The target is a MerR family transcriptional regulator from Mycobacteriaceae.

Target sequence: MSEYRLEDLARISGVSARNIRAYRERGLLDSPRRVGRSAYYGERHLAQLTAISQLLAKGFNSAHIAEFFAGLRSGKDLSEASGSTRRTGADQTHRRST

Starting antibody Fv, numbered sequentially along each chain: VH: EVKLLESGPGLVQPSQTLSLTCTVSGFSLTGYAVSWVRQPPGKGLEWIAAIWINGSADYNSALKSRLSINRDTSKSQVFLKMNSLQTEDTAIYFCTRLSLIAILPYWGPGTMVTVSS VL: DIQMTQSPPSLSASLGDKVTITCQASQDVGFLLAWYQQKPGKAPRQLIRNVSILVLGTPSRFSGSGSGRDFSFSISNVASEDIASYYCLQFNFPFTFGAGTKLEIK

Co-folded model of the target and the binder:
Amino acid sequence: MSEYRLEDLARISGVSARNIRAYRERGLLDSPRRVGRSAYYGERHLAQLTAISQLLAKGFNSAHIAEFFAGLRSGKDLSEASGSTRRTGADQTHRRST
Amino acid sequence: EVKLLESGPGLVQPSQTLSLTCTVSGFSLTGYAVSWVRQPPGKGLEWIAAIWINGSADYNSALKSRLSINRDTSKSQVFLKMNSLQTEDTAIYFCTRLSLIAILPYWGPGTMVTVSS
Amino acid sequence: DIQMTQSPPSLSASLGDKVTITCQASQDVGFLLAWYQQKPGKAPRQLIRNVSILVLGTPSRFSGSGSGRDFSFSISNVASEDIASYYCLQFNFPFTFGAGTKLEIK
Repeated sequence: MSEYRLEDLARISGVSARNIRAYRERGLLDSPRRVGRSAYYGERHLAQLTAISQLLAKGFNSAHIAEFFAGLRSGKDLSEASGSTRRTGADQTHRRST
Repeated sequence: EVKLLESGPGLVQPSQTLSLTCTVSGFSLTGYAVSWVRQPPGKGLEWIAAIWINGSADYNSALKSRLSINRDTSKSQVFLKMNSLQTEDTAIYFCTRLSLIAILPYWGPGTMVTVSS
Repeated sequence: DIQMTQSPPSLSASLGDKVTITCQASQDVGFLLAWYQQKPGKAPRQLIRNVSILVLGTPSRFSGSGSGRDFSFSISNVASEDIASYYCLQFNFPFTFGAGTKLEIK
């Protein structure tokens, strides 16, 4: 499973590190996995950046893209709640295999 | 109220070009994308094309060489053309409004196209 | 393009049964999957968006689950008005429908 530091994610995706940080601040991109002070990004983040780029190319704005990803998050949250006992406030790390 | 209504020729001959129109109301074509989906009799749904809010288009890759989708935003119309018709293109053709939240929540009633000699 | 394998192609159930339909994607589509119902002679109606979210007007006996490549759709307490064909749609551009499942009540 591939993991990237921010600069490597930027190089591979073709999206500047500044824009990647901006997307994170707007909630468009999932949080990285943290090991100490280091942040690591995975295939999911690369897929999200690809989707952002595709939607921008179709003329969608940041608000449209935010709603698109909010639907993804809501679908995930509901699927996990219906399939198992919910853990309130416990999940601090995004799973890499998901 | 959001409405979509397809119109087309009904009967066409093989090798001819199909021209379909989707007339929309209750929304602007500059604010929402429109998609075409077809369904051969007794068979499943097949997505065939979309025109996005900036006017760019995407097509089902198997059909792309024969398709074009365009629009006239001032008339609230979306146009689909399909060249080189064959009997396998006989289907009900639906237009749908595309939204990033719900995806394809609004559909027209569809128009039947029969490709026959 | 992403291919969707929907199973079974047809299904016969008694009133009150629980039925389950599956879709498998040829590649990871995350949560970009929706479910549609189509009654004979009618346009499709969306039931579920983003795998598990019921759209407004969808009865609570309908449900969806899954992620990635493997997805399930279930009807608990099947009723006579559920006679229809059901389709999954993946929308990780471009769009692909599953081949459909025809539900009959015996």

All structures and effects described here are computed predictions, judged at the binding interface, and none is measured.

What happens when the starting design, the first template, receives VH L100I and VL F31H?

Predicted binding is greatly reduced. In the template, VH L100 in CDR-H3 sits among target L55, F60, H64 and F68, a largely hydrophobic patch, while VL F31 in CDR-L1 rests against target G75 and K76. Isoleucine branches closer to the backbone than leucine, and histidine makes the ring more polar. Either might disturb the fit, but the variant cannot be placed reliably on the target, so its contacts are unknown.

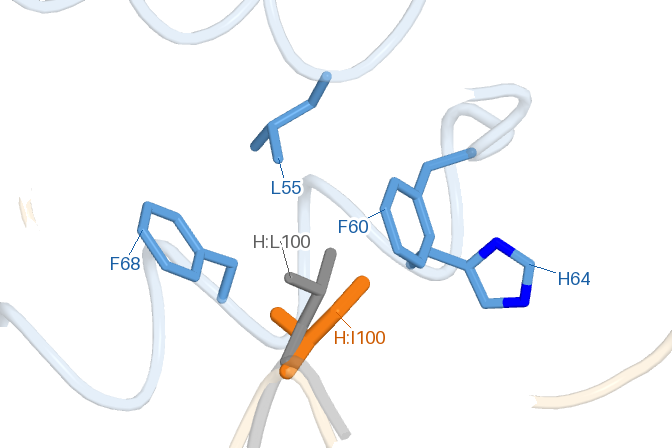
VH L100I is shown with the old side chain in gray, the new one in orange, and target L55, F60, H64 and F68 in blue. In every panel, a dashed line is a polar contact in that particular model; the text counts only contacts that most of the models share.

How does the template respond to VL L32M and VL F93R?

The predicted effect is negative. VL L32 lies against target F68 and L72, and VL F93 in CDR-L3 meets target L55 and K58. Arginine would put a positive charge beside that lysine, a plausible drawback. However, the new complex is too uncertain to confirm this or to clear the methionine.

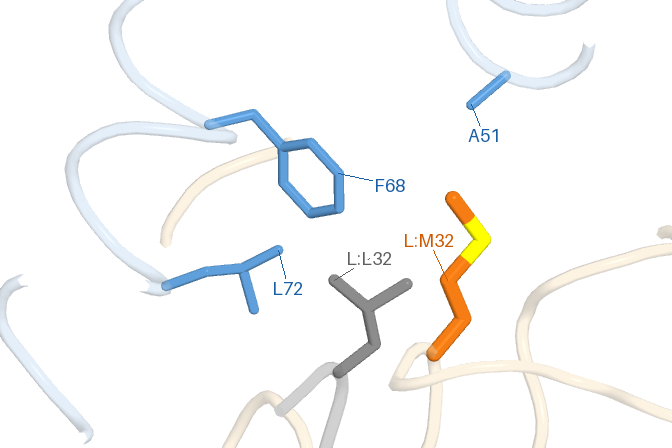
VL L32M is shown with target A51, F68 and L72.

What comes of combining VH N54L, VH I101A and VL S52E?

This step is expected to hurt badly. VH N54 in CDR-H2 hydrogen-bonds to the backbone of target A57, VL S52 in CDR-L2 does likewise with target G75, and VH I101 leans on target E67. Leucine has no side-chain group for hydrogen bonding, alanine offers less surface, and glutamate adds length and charge. Without a dependable model of the variant, all three remain suspects.

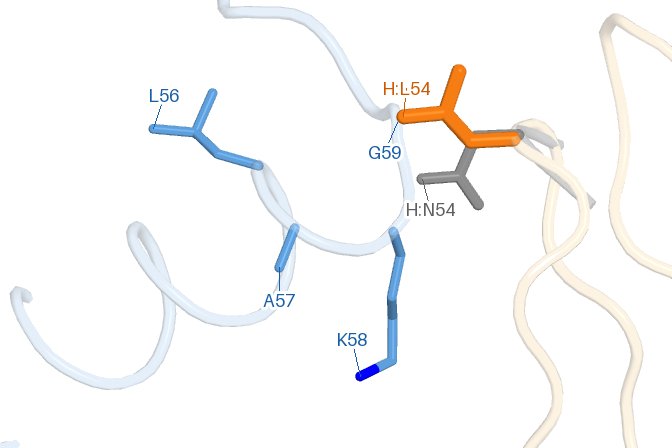
VH N54L appears beside target L56, A57, K58 and G59.

And if VH I53E is paired with VL F31W?

The predicted effect is strongly negative. VH I53 touches target G59 and F60, where a charged glutamate would probably be a poor neighbor. Tryptophan enlarges the VL ring that faces target G75 and K76 and could crowd them. Both ideas rest on the template alone, since the variant finds no clear placement.

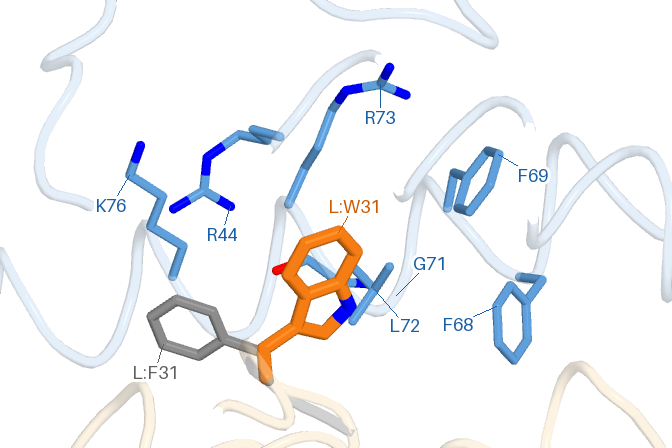
VL F31W is drawn with target residues including F68, G71, L72 and K76.

What do VH D58H, VL F31W and VL L32R do together?

They sharply reduce predicted binding. VH D58 forms a salt bridge with target K58, which histidine cannot reproduce. In VL, the bulky tryptophan now comes with an arginine where leucine met the hydrophobic target F68 and L72. Burying a charge there could be costly, though the modelled complex is too doubtful to single out a cause.

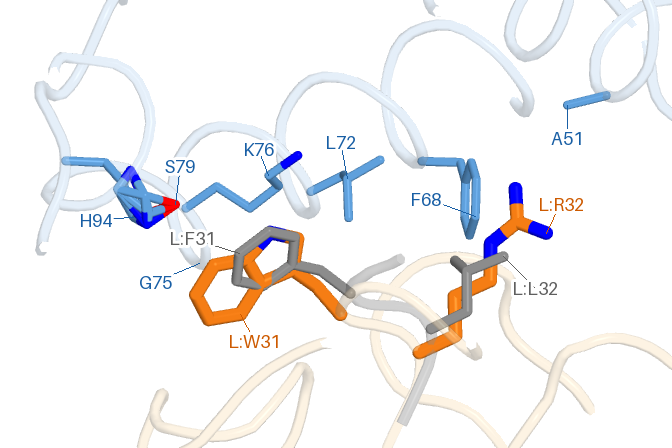
VL F31W and L32R are shown with target residues including F68, L72, G75 and K76.

How do VH N54H, VL V51L and VL S52P fare?

The swaps are expected to hurt a great deal. VL V51 only grazes target S79, but VH N54 and VL S52 both hydrogen-bond to the target backbone. Histidine changes the geometry available for such a bond, while proline removes the serine hydroxyl and constrains the loop. No trustworthy arrangement emerges to test these explanations.

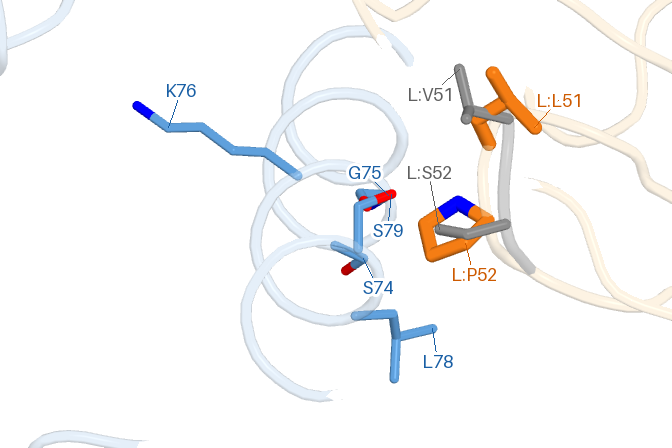
VL S52P and V51L appear with target S74, G75, K76, L78 and S79.

What is the effect of VH I53L with VL L32D?

Predicted binding is heavily reduced. The VH swap keeps a hydrophobic side chain at the position facing target G59 and F60. The VL swap is chemically more drastic, offering a short, charged aspartate to target F68 and L72. That makes it the likelier problem, although the variant's position on the target is unresolved.

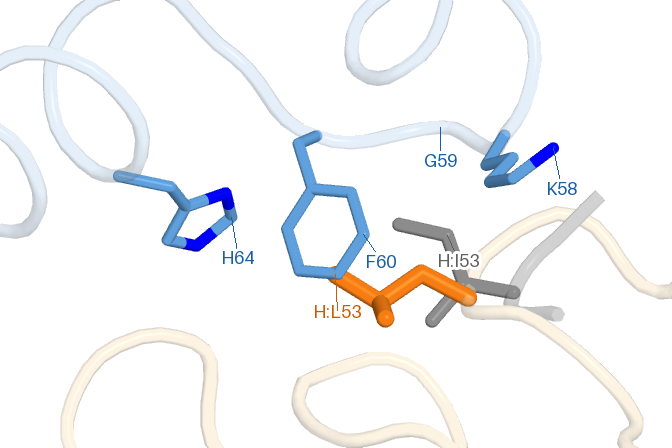
VH I53L is shown with target K58, G59, F60 and H64.

What if VH L100I is accompanied by VL N50Y?

The predicted effect is negative, so the starting design remains the template. VH I100 reaches the same target residues as leucine did: L55, F60, H64 and F68. VL Y50 keeps the contact with target G71 and extends to L72, and the antibody shifts on the target. The contacts alone do not explain the decline, a reminder that touching more residues need not mean fitting better.

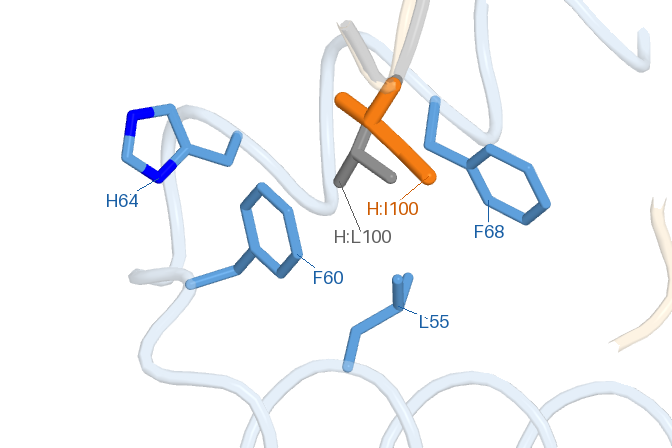
VH L100I is drawn among target L55, F60, H64 and F68.

Where does pairing VH I53L with VL F31M lead?

Predicted binding is improved, and this variant becomes the template. VH L53 stays against target G59 and F60 and gains a backbone-to-backbone hydrogen bond with target K58. VL M31 retains target G75 and K76 while also reaching L72. Leucine may let its loop settle closer, and flexible methionine may follow the target helix better than a rigid ring. Neither swap is tested alone, but the result supports the suspicion that aspartate drove the earlier loss with VH I53L.

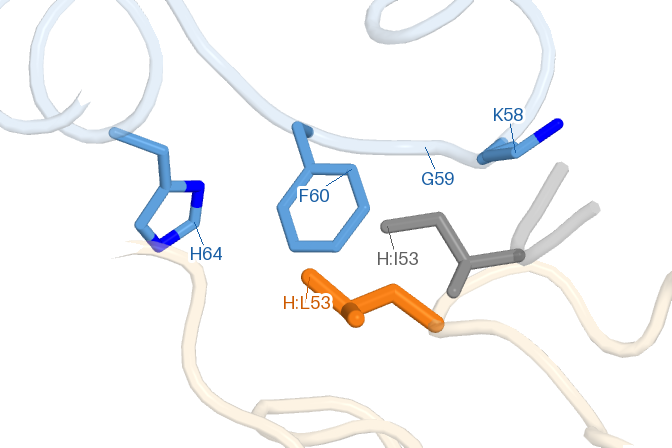
VH I53L appears next to target K58, G59, F60 and H64.

How does this template take VL M31N and VL V51L?

The predicted effect is strongly negative. VL N31 keeps none of methionine's contacts with target L72, G75 and K76, and VL L51 loses valine's faint touch on target S79. The antibody moves, parting VL L32 from target L72 and VL N50 from target G71, and breaking the hydrogen bond from VL S52 to target G75. A shorter, polar residue at VL 31 may fail to support this side of the interface, though the larger leucine could also contribute.

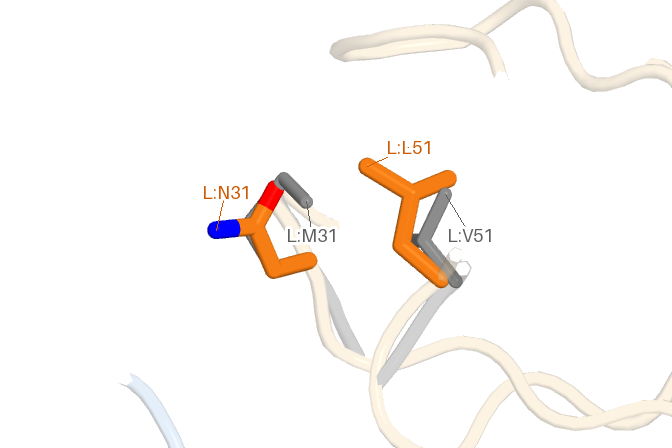
VL M31N and V51L are shown, with no target residue near enough to draw.

What follows from VH L53T and VH D58Q?

A large reduction in predicted binding follows. VH T53 keeps the backbone bond to target K58 and the contact with F60, and even adds hydrogen bonds to the backbone of target K58 and G59. VH Q58 gives up the salt bridge and merely brushes target K58. The added bonds evidently do not offset what is lost, which could be leucine's hydrophobic bulk, the charge pair, or both.

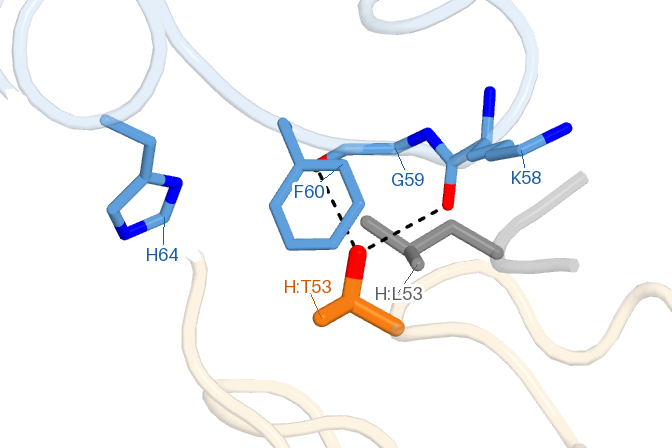
VH L53T is drawn with target K58, G59, F60 and H64.

What about VL M31Q, R49H and I53W in one step?

Together they are expected to hurt severely. VL Q31 retains only a light touch on target L72, and the framework residue VL H49 loses arginine's marginal contact with target G71. VL W53 still meets target S74 and G75 but trades L78 for R87. As the antibody shifts, VL N50 leaves target G71, and VL S52 lets go of target G75 and L78. The result fits a preference for a nonpolar residue at VL 31, without isolating it.

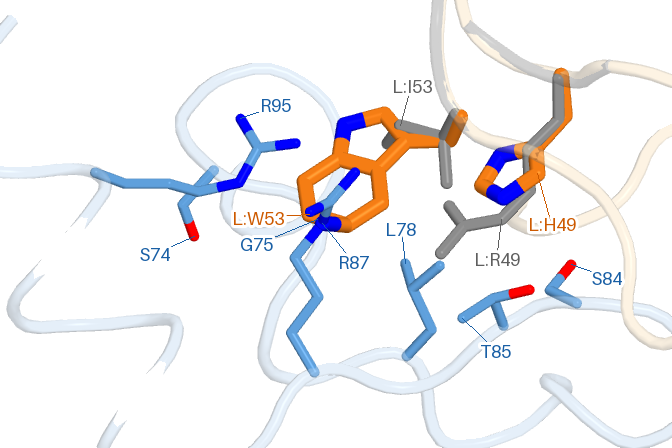
VL I53W and R49H appear with target residues including S74, G75, L78 and R87.

How does CDR-L2 respond to VL N50H, S52Q and I53L?

Predicted binding is greatly reduced. VL H50 still meets target G71, and VL L53 keeps target G75 and L78 but not S74. VL Q52 loses serine's hydrogen bond to target G75 and its contacts with L78 and S79. The antibody also repositions, drawing VL M31 off target G75 and K76 and breaking a hydrogen bond between the VL G66 backbone and target S79. The larger side chains may keep this loop from lying close to the target.

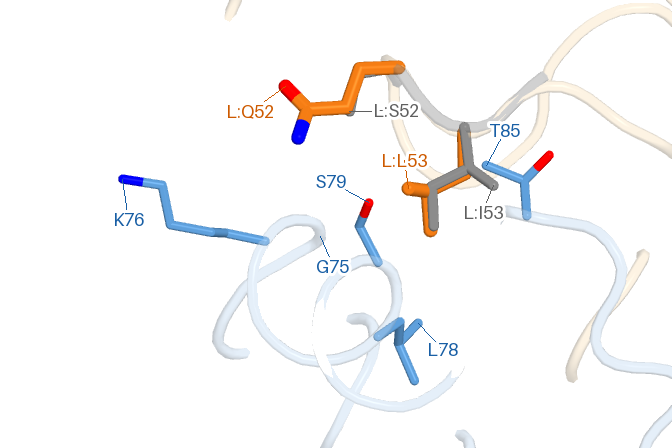
VL I53L and S52Q are shown with target G75, K76, L78, S79 and T85.

What results from VH L100M, VL L32T and VL S52G?

The predicted effect is positive, and all three swaps pass into the template. VH M100 holds target F60, H64 and F68 but no longer L55, while VL T32 keeps target F68 and releases L72. VL G52 lacks the hydrogen bond to target G75 and only skims L78. Elsewhere, VL F91 picks up target F68, a contact it also has in the starting design, and VL I53 loses target L78.

With so much given up, the contacts do not readily explain the gain. Smaller VL side chains and a flexible methionine may allow an easier fit around target F68. The serine hydrogen bond, at least, appears dispensable in this combination.

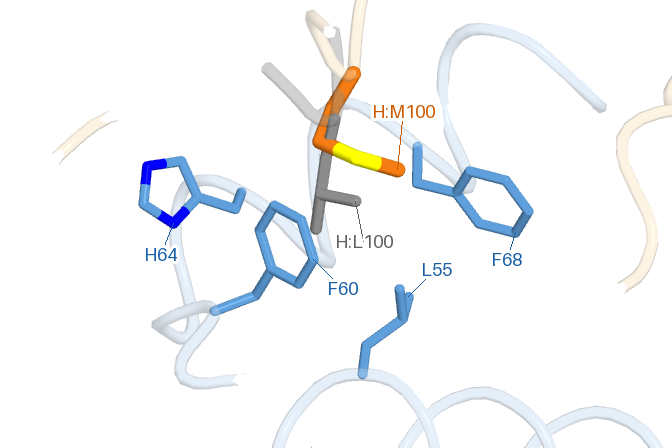
VH L100M is shown among target L55, F60, H64 and F68.

How do VH D58S and VL L54S compare with this template?

Predicted binding is essentially unchanged, and the template is kept. VH S58 replaces the salt bridge to target K58 with a slight contact, and VL S54 loses leucine's glancing contacts with target G89, A90 and D91. Unless the swaps offset each other, neither interaction matters much here. That casts more suspicion on VH L53T in the earlier step that also removed the salt bridge.

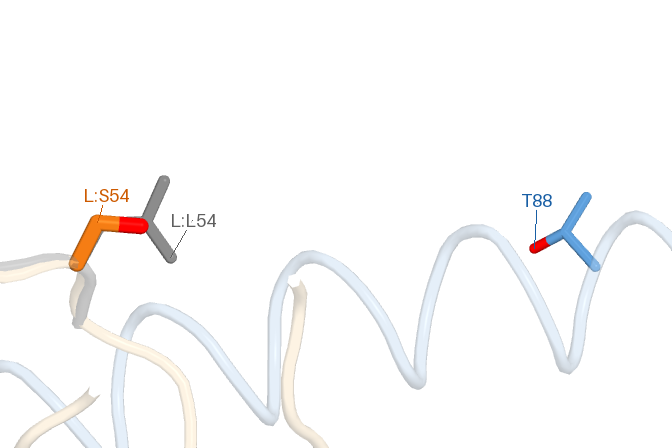
VL L54S is drawn with target T88.

What happens with VH N54E, VH I101Q and VL N50K?

The predicted effect is strongly negative, and the swaps are not adopted. In the template, VH N54 hydrogen-bonds to the backbone of target A57 and K58, VH I101 lies against target E67, and VL N50 sits by target G71. A charged glutamate side chain cannot donate a hydrogen bond as asparagine's does, and lysine may be too long for its site. The variant's placement is unreliable, so these remain inferences.

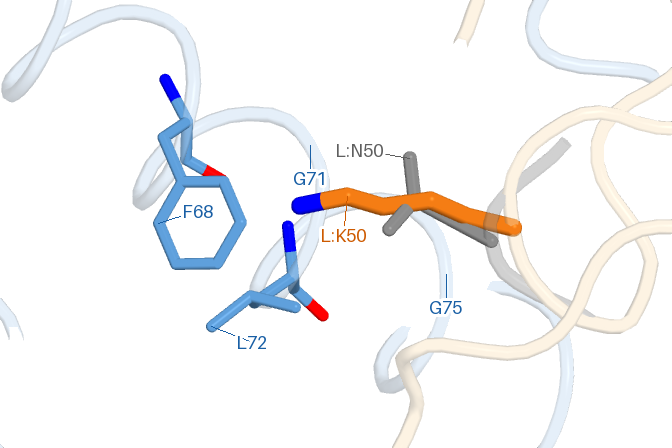
VL N50K appears with target F68, G71, L72 and G75.

Which design comes out best overall?

It is the template carrying VH I53L and L100M with VL F31M, L32T and S52G. Its predicted binding is greatly improved over the start, and its interface is modelled with moderate confidence.

Its sequence is: VH: EVKLLESGPGLVQPSQTLSLTCTVSGFSLTGYAVSWVRQPPGKGLEWIAAIWLNGSADYNSALKSRLSINRDTSKSQVFLKMNSLQTEDTAIYFCTRLSMIAILPYWGPGTMVTVSS VL: DIQMTQSPPSLSASLGDKVTITCQASQDVGMTLAWYQQKPGKAPRQLIRNVGILVLGTPSRFSGSGSGRDFSFSISNVASEDIASYYCLQFNFPFTFGAGTKLEIK

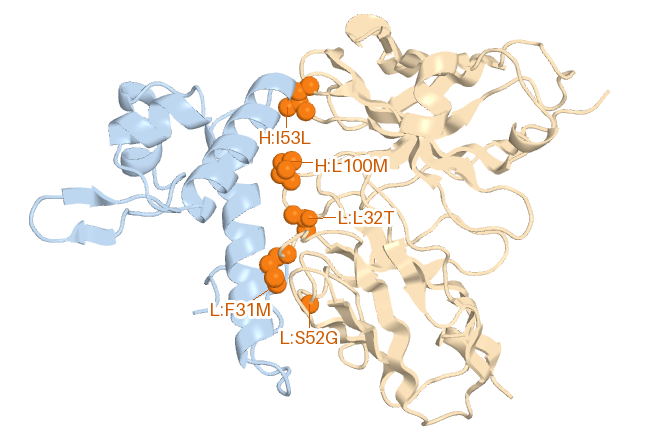
The whole final complex is shown with the target in pale blue, the binder in pale orange, and side chains that differ from the start as orange spheres.

What does this target want from a binder?

The predictions favor hydrophobic cover for target L55, F60 and F68. VH W52, L53, L98 and M100 gather around target F60, while VH M100, VL T32 and VL F91 meet target F68, and VL F93 covers target L55 and K58. Shape seems to matter too, as the best design has leucine at VH 53 and methionine at VH 100 in preference to isoleucine. Nearby, VH L53 and N54 hydrogen-bond to the target backbone, and every step that replaces the asparagine is expected to hurt.

Along target G71 to K76, the predictions favor a flexible, nonpolar side chain at VL 31, small uncharged residues at VL 32 and 52, and retention of VL N50 and I53. Salt bridges join VH D58 to target K58 and VL R49 to target D91, though the former appears optional.

They argue against charges at VH 53 or VL 32, polar residues or tryptophan at VL 31, and larger side chains at VL 50 to 52. Because every step combines swaps, these preferences are firmer for the combinations than for any single position.